# Nanobody variants against a bacterial DUF3846 domain-containing protein

Target, a bacterial DUF3846 domain-containing protein: MKEEKIKVLALLPMELPKEIELDNTLEAMQKFVGGLIECITLSDTGSAVTLVCNDEGKLLGLPLNRPLWDGADVLAGPGFLAGCDNEGNLTSLPQSAMDFYKEKFRAFIIEI

Starting nanobody, numbered sequentially: QVQLQESGGGLVQAGGSLRLSCTTSGFTRSIARLSWFRQAPGEEREFVGEINTPSGSTRYADSVKGRFTISRDNAKNTFYLQMNSLKTEDTAVYYCARLIFPIAGSEDPKYYHPWGQGTQVTVSS

Predicted structure:
Amino acid sequence: MKEEKIKVLALLPMELPKEIELDNTLEAMQKFVGGLIECITLSDTGSAVTLVCNDEGKLLGLPLNRPLWDGADVLAGPGFLAGCDNEGNLTSLPQSAMDFYKEKFRAFIIEI
Amino acid sequence: QVQLQESGGGLVQAGGSLRLSCTTSGFTRSIARLSWFRQAPGEEREFVGEINTPSGSTRYADSVKGRFTISRDNAKNTFYLQMNSLKTEDTAVYYCARLIFPIAGSEDPKYYHPWGQGTQVTVSS
């Protein structure tokens, strides 16, 4: 039941959120984030949404992307949002979550 | 650096019990899914079991089901593997590892990082 390609919301530093298609493989995701991945659950929408990001983004000093949880944490470097099914697979981000996070993450951290 | 470190291994007689610990350090966020693996000499790493920390649910390989139990102590950043009714075929180096890629049937070692250094368990007859 695993989707081979998934539609995700890409979050890049200094860029507006963008809907993209990505191979649903560890290799493609690590290439996207530029290193080993970390998966973080976001609960803003009532359904499970997974933020995939660089596991060492803050340690590596990657560009800051967006605040998380009203600033209690921060996303560093490239990341993306995906859905999750009941079997534990990553899935395409539902359109309602896509629309919600496009608005929530319109603002990004600006580093001078 | 995120790190996992196993401890509690040793020599035990068949039928005995042993409890392994997996201590976490350097993590900025809670580990959601943690697994135990084991590796006998000349073998590939074999999945033993997994804990999902948000729900508390666990699952186990058939070879250990009913004998092994995984648990967590959030206050100490430590996961445990309680091994009961040990058999000689349980002899192996035991590792803990964090799942980094959510996938059904996540027993392939390539989906895990970091790994601990391992702790030797030897079960004598």
């Amino acid at each position: 039941m695993k989707e081979e390609k998934i539609k995700v919301l890409a979050l890049l530093p200094m860029e507006l959120p963008k809907e993209i298609e990505l191979d649903n493989t560890l290799e493609a995701m690590q290439k996207f984030v530029g290193g080993l991945i970390e998966c973080i659950t976001l609960s803003d929408t009532g359904s499970a949404v997974t933020l995939v990001c660089n596991d060492e983004g803050k340690l590596l000093g990657l560009p800051l992307n967006r605040p998380l949880w009203d600033g209690a944490d921060v996303l560093a470097g490239p990341g993306f949002l995906a859905g999750c099914d009941n079997e534990g697979n990553l899935t395409s981000l539902p359109q309602s979550a896509m629309d919600f996070y496009k608005e929530k993450f319109r603002a990004f951290i600006i580093e001078i | 650096q995120v790190q996992l470190q196993e401890s509690g291994g040793g020599l035990v007689q068949a039928g005995g019990s042993l409890r392994l610990s997996c201590t976490t350090s350097g993590f900025t966020r809670s580990i959601a899914r943690l697994s135990w693996f084991r590796q006998a000499p000349g073998e590939e790493r074999e999945f033993v079991g997994e804990i999902n920390t948000p729900s508390g649910s666990t699952r186990y390989a058939d070879s250990v089901k009913g004998r092994f139990t995984i648990s967590r102590d959030n206050a100490k950043n430590t996961f445990y593997l309680q091994m009961n009714s040990l058999k000689t075929e349980d002899t192996a180096v035991y590792y803990c590892a964090r799942l980094i890629f959510p996938i059904a049937g996540s027993e392939d070692p390539k989906y895990y990082h970091p790994w601990g250094q391992g702790t030797q368990v030897t079960v004598s007859s």

All structures and outcomes here were predicted by a model rather than measured.

## Trial 1: Arg29Ile + Ala104Asn

In the binder's CDR1, Arg29 formed salt bridges with target Glu38 and Asp73. In CDR3, Ala104 touched target Glu87 and hydrogen-bonded to Asn89 through its backbone. The variant was a far poorer predicted binder, and the starting design remained the template. No reliable pose emerged, possibly because isoleucine could not pair with the acidic residues.

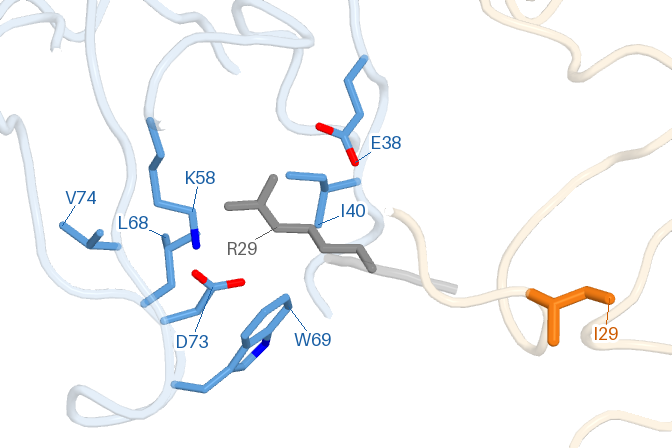
Arg29Ile overlaid on the template's pose near target Glu38 and Asp73, with the old side chain gray, the new one orange and target residues blue. Dashes in these pictures mark polar contacts in a single prediction; the text counts only contacts that most of the models share.

## Trial 2: Arg29Tyr + Ala104Asn

Tyrosine now replaced the salt-bridging arginine, with the same replacement beside target Glu87. This variant also underperformed badly in silico and could not be placed reliably. Both trials removed a charge and introduced Asn104, so either change could have been responsible.

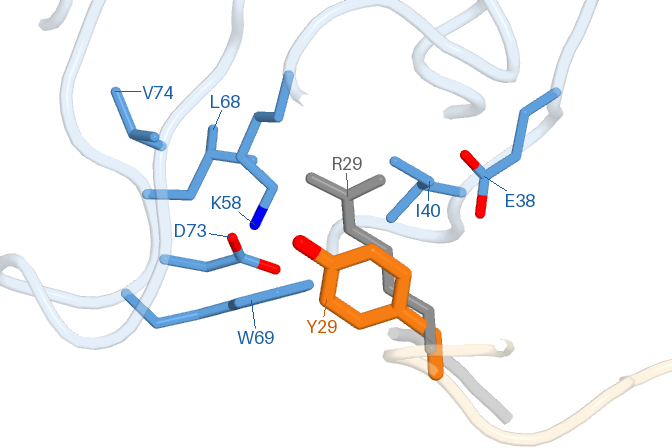
Arg29Tyr overlaid on the template's pose near target Glu38, Ile40 and Asp73.

## Trial 3: Phe101Tyr + Ser106Ala

In CDR3, Phe101 lay against target Lys2, Thr25, Leu26, Met29, Ile37 and Leu90, while Ser106 had no stable contact. The modelled interface improved, and the variant became the template. Tyr101 kept most of the packing and added hydrogen bonds to target Asn24, including its backbone. Since Ala106 found no partner, the new hydroxyl was the likelier cause, though it was not tested alone.

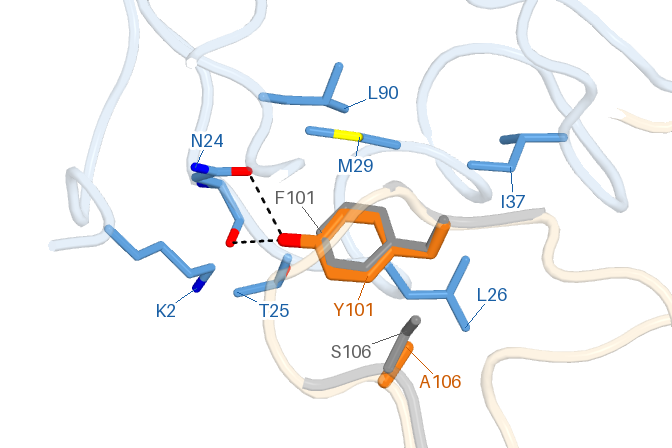
Phe101Tyr + Ser106Ala with target Asn24, Leu26 and Met29.

## Trial 4: Lys110Asn + Tyr111Met

CDR3 residue Lys110 formed a salt bridge with target Glu27, and Tyr111 rested on target Leu26. The modelled interaction got much weaker. Both new residues only grazed Leu26, suggesting a cost from losing the ring's packing, the charge pair or both.

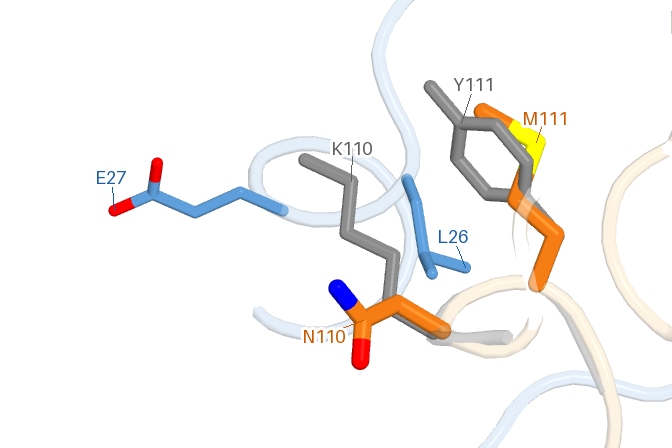
Lys110Asn + Tyr111Met with target Leu26 and Glu27.

## Trial 5: Pro102Thr + Ala104Thr + Lys110Phe

Within CDR3, Pro102 touched target Cys39 and Leu90, Ala104 met Glu87 and Asn89, and Lys110 paired with Glu27. By the model, the variant was far less likely to bind. It had no dependable pose. Removing proline may have loosened the loop, but the three effects could not be separated.

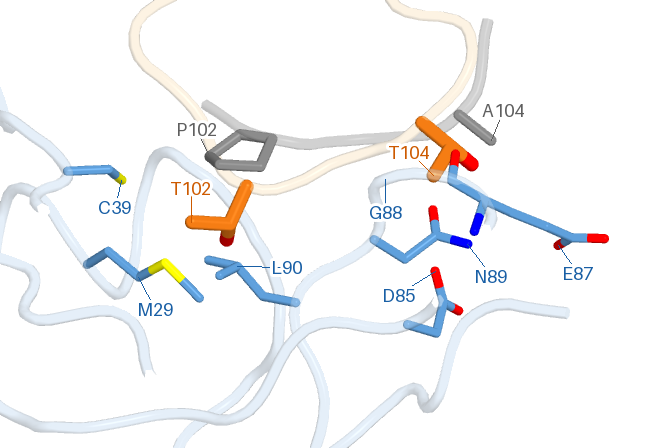
Pro102Thr + Ala104Thr overlaid on the template's pose near target Cys39, Glu87 and Leu90.

## Trial 6: Tyr101Val + Pro102His

Binder Tyr101 linked target Asn24 to the hydrophobic patch around Leu26, and Pro102 sat against Cys39 and Leu90. Replacing both gave a much poorer predicted binder. Its placement was uncertain, but valine plausibly underfilled the patch while histidine demanded more room than proline.

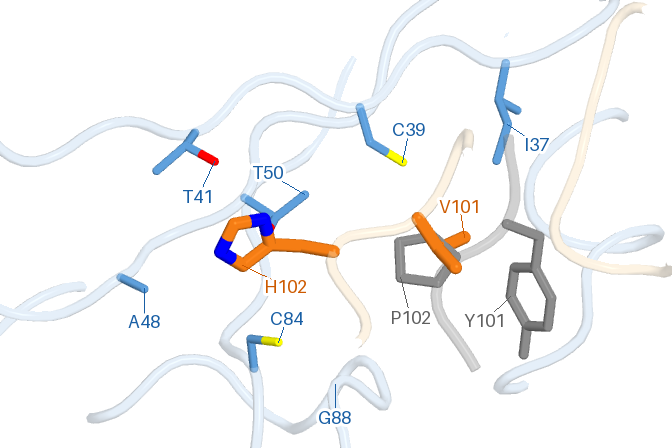
Tyr101Val + Pro102His with target Ile37, Cys39 and Gly88.

## Trial 7: Arg33Asn + Ala104Leu

Arg33 in CDR1 only brushed target Gly88, and Ala104 adjoined target Glu87 and Asn89. The variant heavily underperformed in silico, with no trustworthy pose. Every enlargement of Ala104 had accompanied a large loss, suggesting limited room there, although none was made alone.

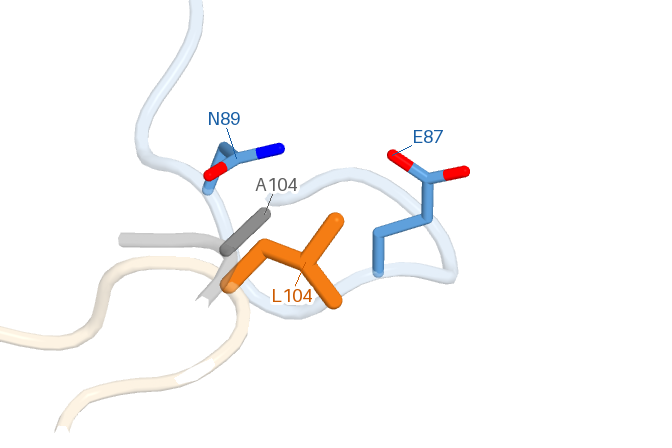
Ala104Leu with target Glu87 and Asn89.

## Trial 8: Arg29Leu + Tyr111Arg

Binder Arg29 paired with target Glu38 and Asp73, while Tyr111 covered target Leu26. Binding became far less likely, by the model, and no pose was convincing. Both replacements looked mismatched, putting a hydrocarbon beside acids and a charge beside leucine.

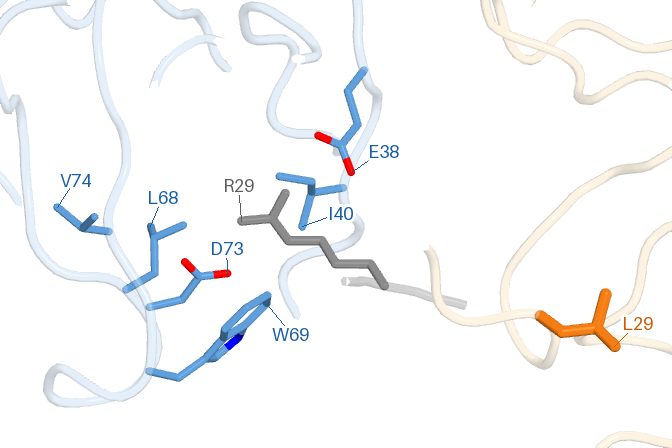
Arg29Leu overlaid on the template's pose near target Glu38, Ile40 and Asp73.

## Trial 9: Ala32Ile + Arg33Gly

In CDR1, Ala32 had no lasting contact and Arg33 skimmed target Gly88. The variant outperformed the template in silico and took its place. Ile32 reached target Cys39, while Gly33 had no steady partner. Binder Phe27 gained packing against target Ile40 and Trp69, as did framework Gln1 against Leu59. Arg29 lost its contacts with target Glu38 and Ile40 but escaped the like charge of Lys58. Together, the replacements probably let CDR1 settle differently.

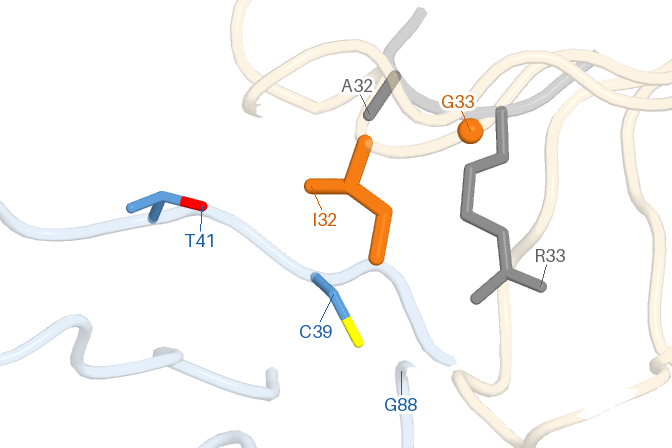
Ala32Ile + Arg33Gly with target Cys39, Thr41 and Gly88.

## Trial 10: Tyr101Val + Tyr111Phe

Both binder tyrosines touched target Leu26, and Tyr101 also bonded to Asn24. The modelled interface deteriorated. Phe111 kept its contact, but Val101 reached only target Ile37, Cys39 and Leu90. The pose shifted, and the packing by Gln1 and Phe27 disappeared. Losing the ring at 101 seemed the likelier cause.

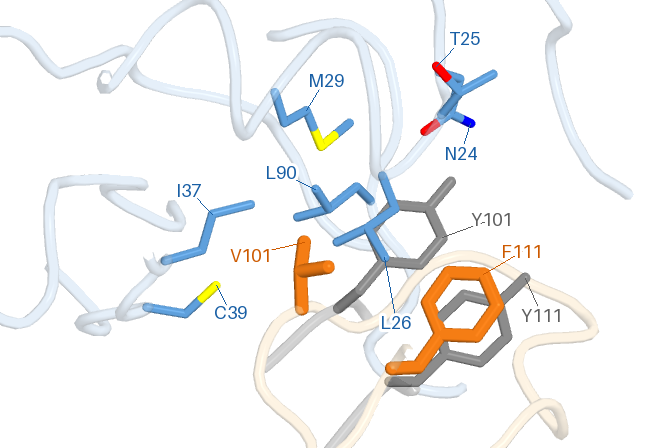
Tyr101Val + Tyr111Phe with target Leu26, Ile37 and Leu90.

## Trial 11: Tyr101Phe + His113Gly

Binder Tyr101 hydrogen-bonded to target Asn24, and His113, late in CDR3, leaned on target Leu36. The result was a far poorer predicted binder without a reliable pose. Phenylalanine had been accommodated in the starting design, so suspicion fell on Gly113, which removed a side chain and added flexibility.

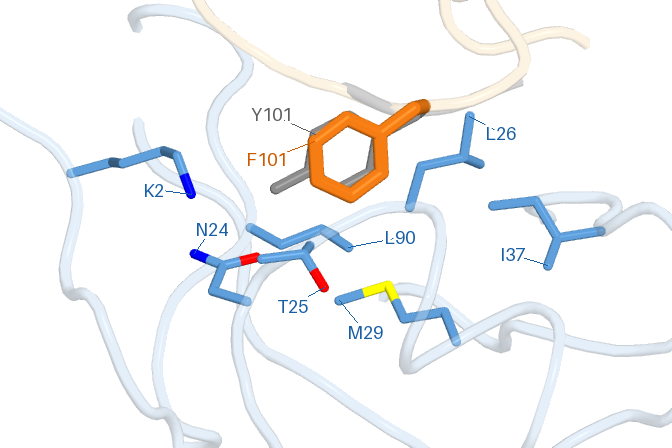
Tyr101Phe with target Asn24, Leu26 and Met29.

## Trial 12: Tyr101Phe + Ile103Val

The hydroxyl facing target Asn24 was removed again, and CDR3 residue Ile103, which touched target Lys2 and shared a backbone hydrogen bond with Gly88, was shortened. Predicted binding was essentially unchanged, and the template stayed. Val103 kept both contacts, and Phe101 kept the ring's packing. The hydroxyl thus appeared dispensable here, pointing further toward Gly113 in the previous trial.

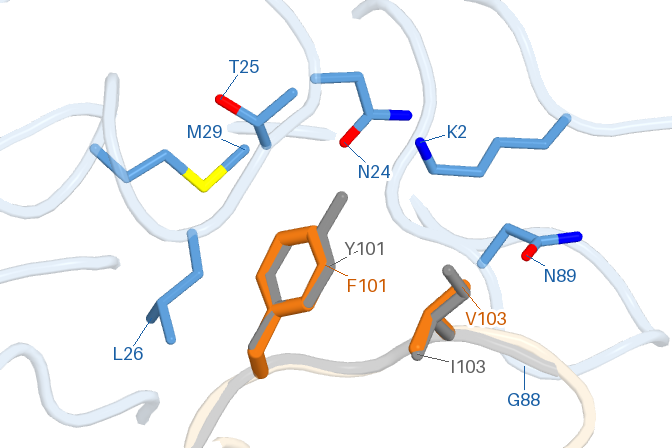
Tyr101Phe + Ile103Val with target Lys2, Asn24 and Gly88.

## Trial 13: Tyr101Lys + His113Arg

Binder Tyr101 lay among target Leu26, Met29, Ile37 and Leu90, with His113 against Leu36. The model rated this variant much less likely to bind and gave no dependable pose. Long, charged side chains probably suited these hydrophobic surfaces poorly.

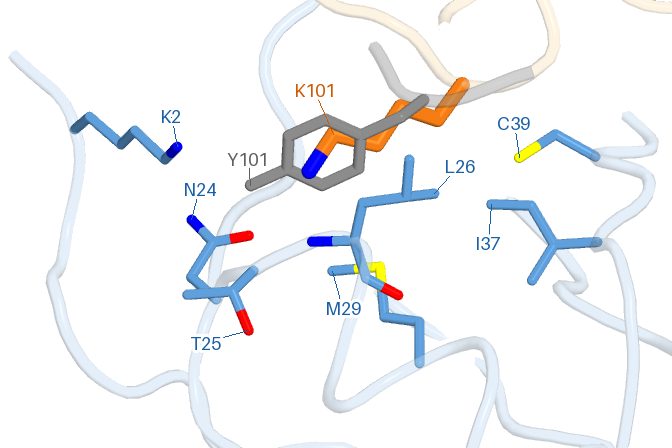
Tyr101Lys with target Lys2, Leu26, Met29 and Ile37.

## Trial 14: Gly33Ala + Asn52Arg + Lys110Glu

Neither Gly33 in CDR1 nor Asn52 in CDR2 had a steady contact, while Lys110 paired with target Glu27. The modelled interaction got stronger, and all three replacements entered the template. Arg52 lay along target Glu87 and hydrogen-bonded to its backbone and to Asn89. Binder Ser55 and Ser57 also bonded to Glu87, and Ile32 reached Gly88.

Ala33 found no partner, Glu110 merely grazed target Leu26, and Ile100, Ile103 and Ala104 each lost a contact. Engaging CDR2 apparently outweighed these losses. The Glu27 salt bridge was not essential here, which made Tyr111Met the stronger suspect in trial 4.

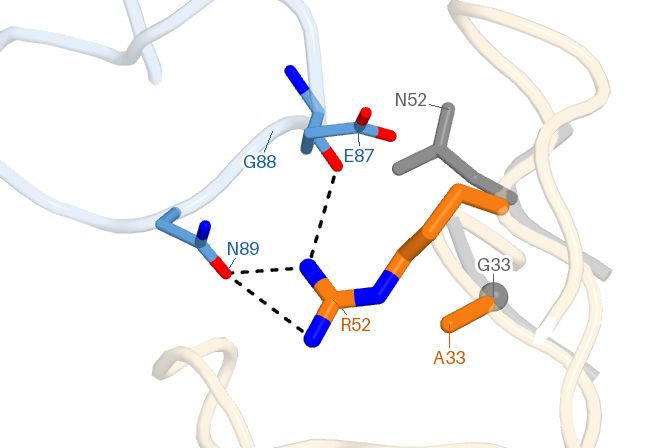
Asn52Arg + Gly33Ala with target Glu87, Gly88 and Asn89.

## Trial 15: Pro54Val + Tyr101Phe

Pro54 in CDR2 lightly touched the target's Asn86–Gly88 loop, and Tyr101 now bonded to target Asn24 and Thr25. The variant underperformed in silico. Val54 only brushed target Thr41, and Phe101 lacked the hydrogen bonds. Binder Arg52 and Ser55 lost their bonds to Asn89 and Glu87, respectively, so a disturbed CDR2 may have contributed alongside the missing hydroxyl.

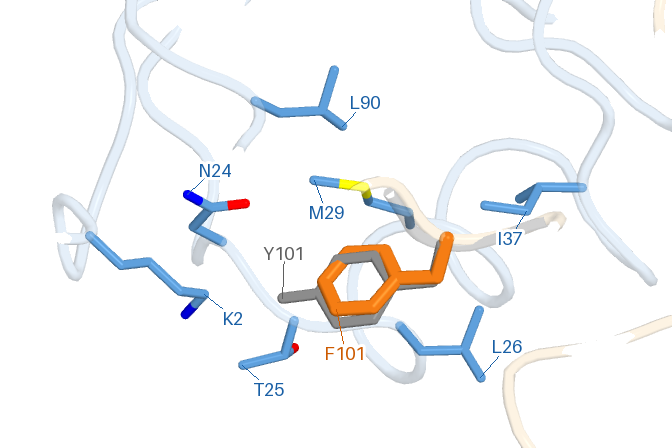
Tyr101Phe with target Asn24, Thr25 and Leu26.

## Trial 16: Arg52Leu + Ile100Ser + Tyr101Phe

Binder Arg52 held target Glu87 and Asn89, Ile100 in CDR3 touched Ile37, and Tyr101 bonded to Asn24 and Thr25. The modelled interface deteriorated sharply. Leu52 had no stable contact, Ser100 traded packing for a hydrogen bond to the backbone of Ile37, and Phe101 offered only packing. Binder Ile32 also lost its contacts. The cost probably came from several loops together.

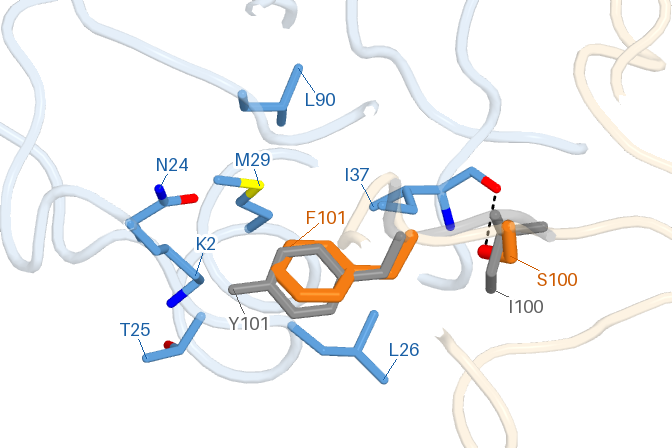
Tyr101Phe + Ile100Ser with target Asn24, Leu26 and Ile37.

## Final design and what the predictions favored

The best design came from trial 14 and was a far better predicted binder than the start, with a confidently modelled interface. It carried Ala32Ile + Arg33Ala + Asn52Arg + Phe101Tyr + Ser106Ala + Lys110Glu.

Final sequence: QVQLQESGGGLVQAGGSLRLSCTTSGFTRSIIALSWFRQAPGEEREFVGEIRTPSGSTRYADSVKGRFTISRDNAKNTFYLQMNSLKTEDTAVYYCARLIYPIAGAEDPEYYHPWGQGTQVTVSS

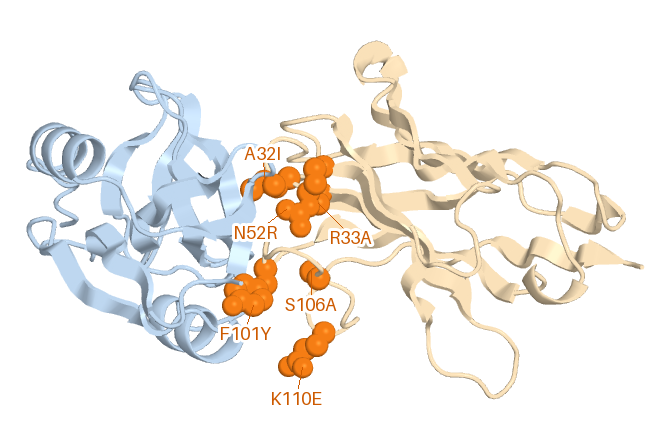
The final complex, with the target pale blue, the binder pale orange and side chains differing from the start as orange spheres.

The predictions favored an aromatic ring at binder position 101 against target Leu26, Met29 and Leu90, with tyrosine adding hydrogen bonds whose value seemed to depend on context. Around it, the best designs kept hydrophobic Ile100, rigid Pro102, small Ala104, and rings at 111 and 113 against target Leu26 and Leu36. Position 103 accepted isoleucine or valine. Arg98, never varied, supplied salt bridges to target Glu38 and Asp55.

Beyond CDR3, the model favored hydrophobic Ile32 near target Cys39 together with a small residue at 33, and hydrogen-bond donors at 52, 55 and 57 facing the target's Glu87–Asn89 loop. It disfavored variants with valine or lysine at 101, larger residues at 104, hydrophobic or aromatic replacements for Arg29, or no ring at 102, 111 or 113. Because every trial combined replacements, these preferences for individual positions remained inferences.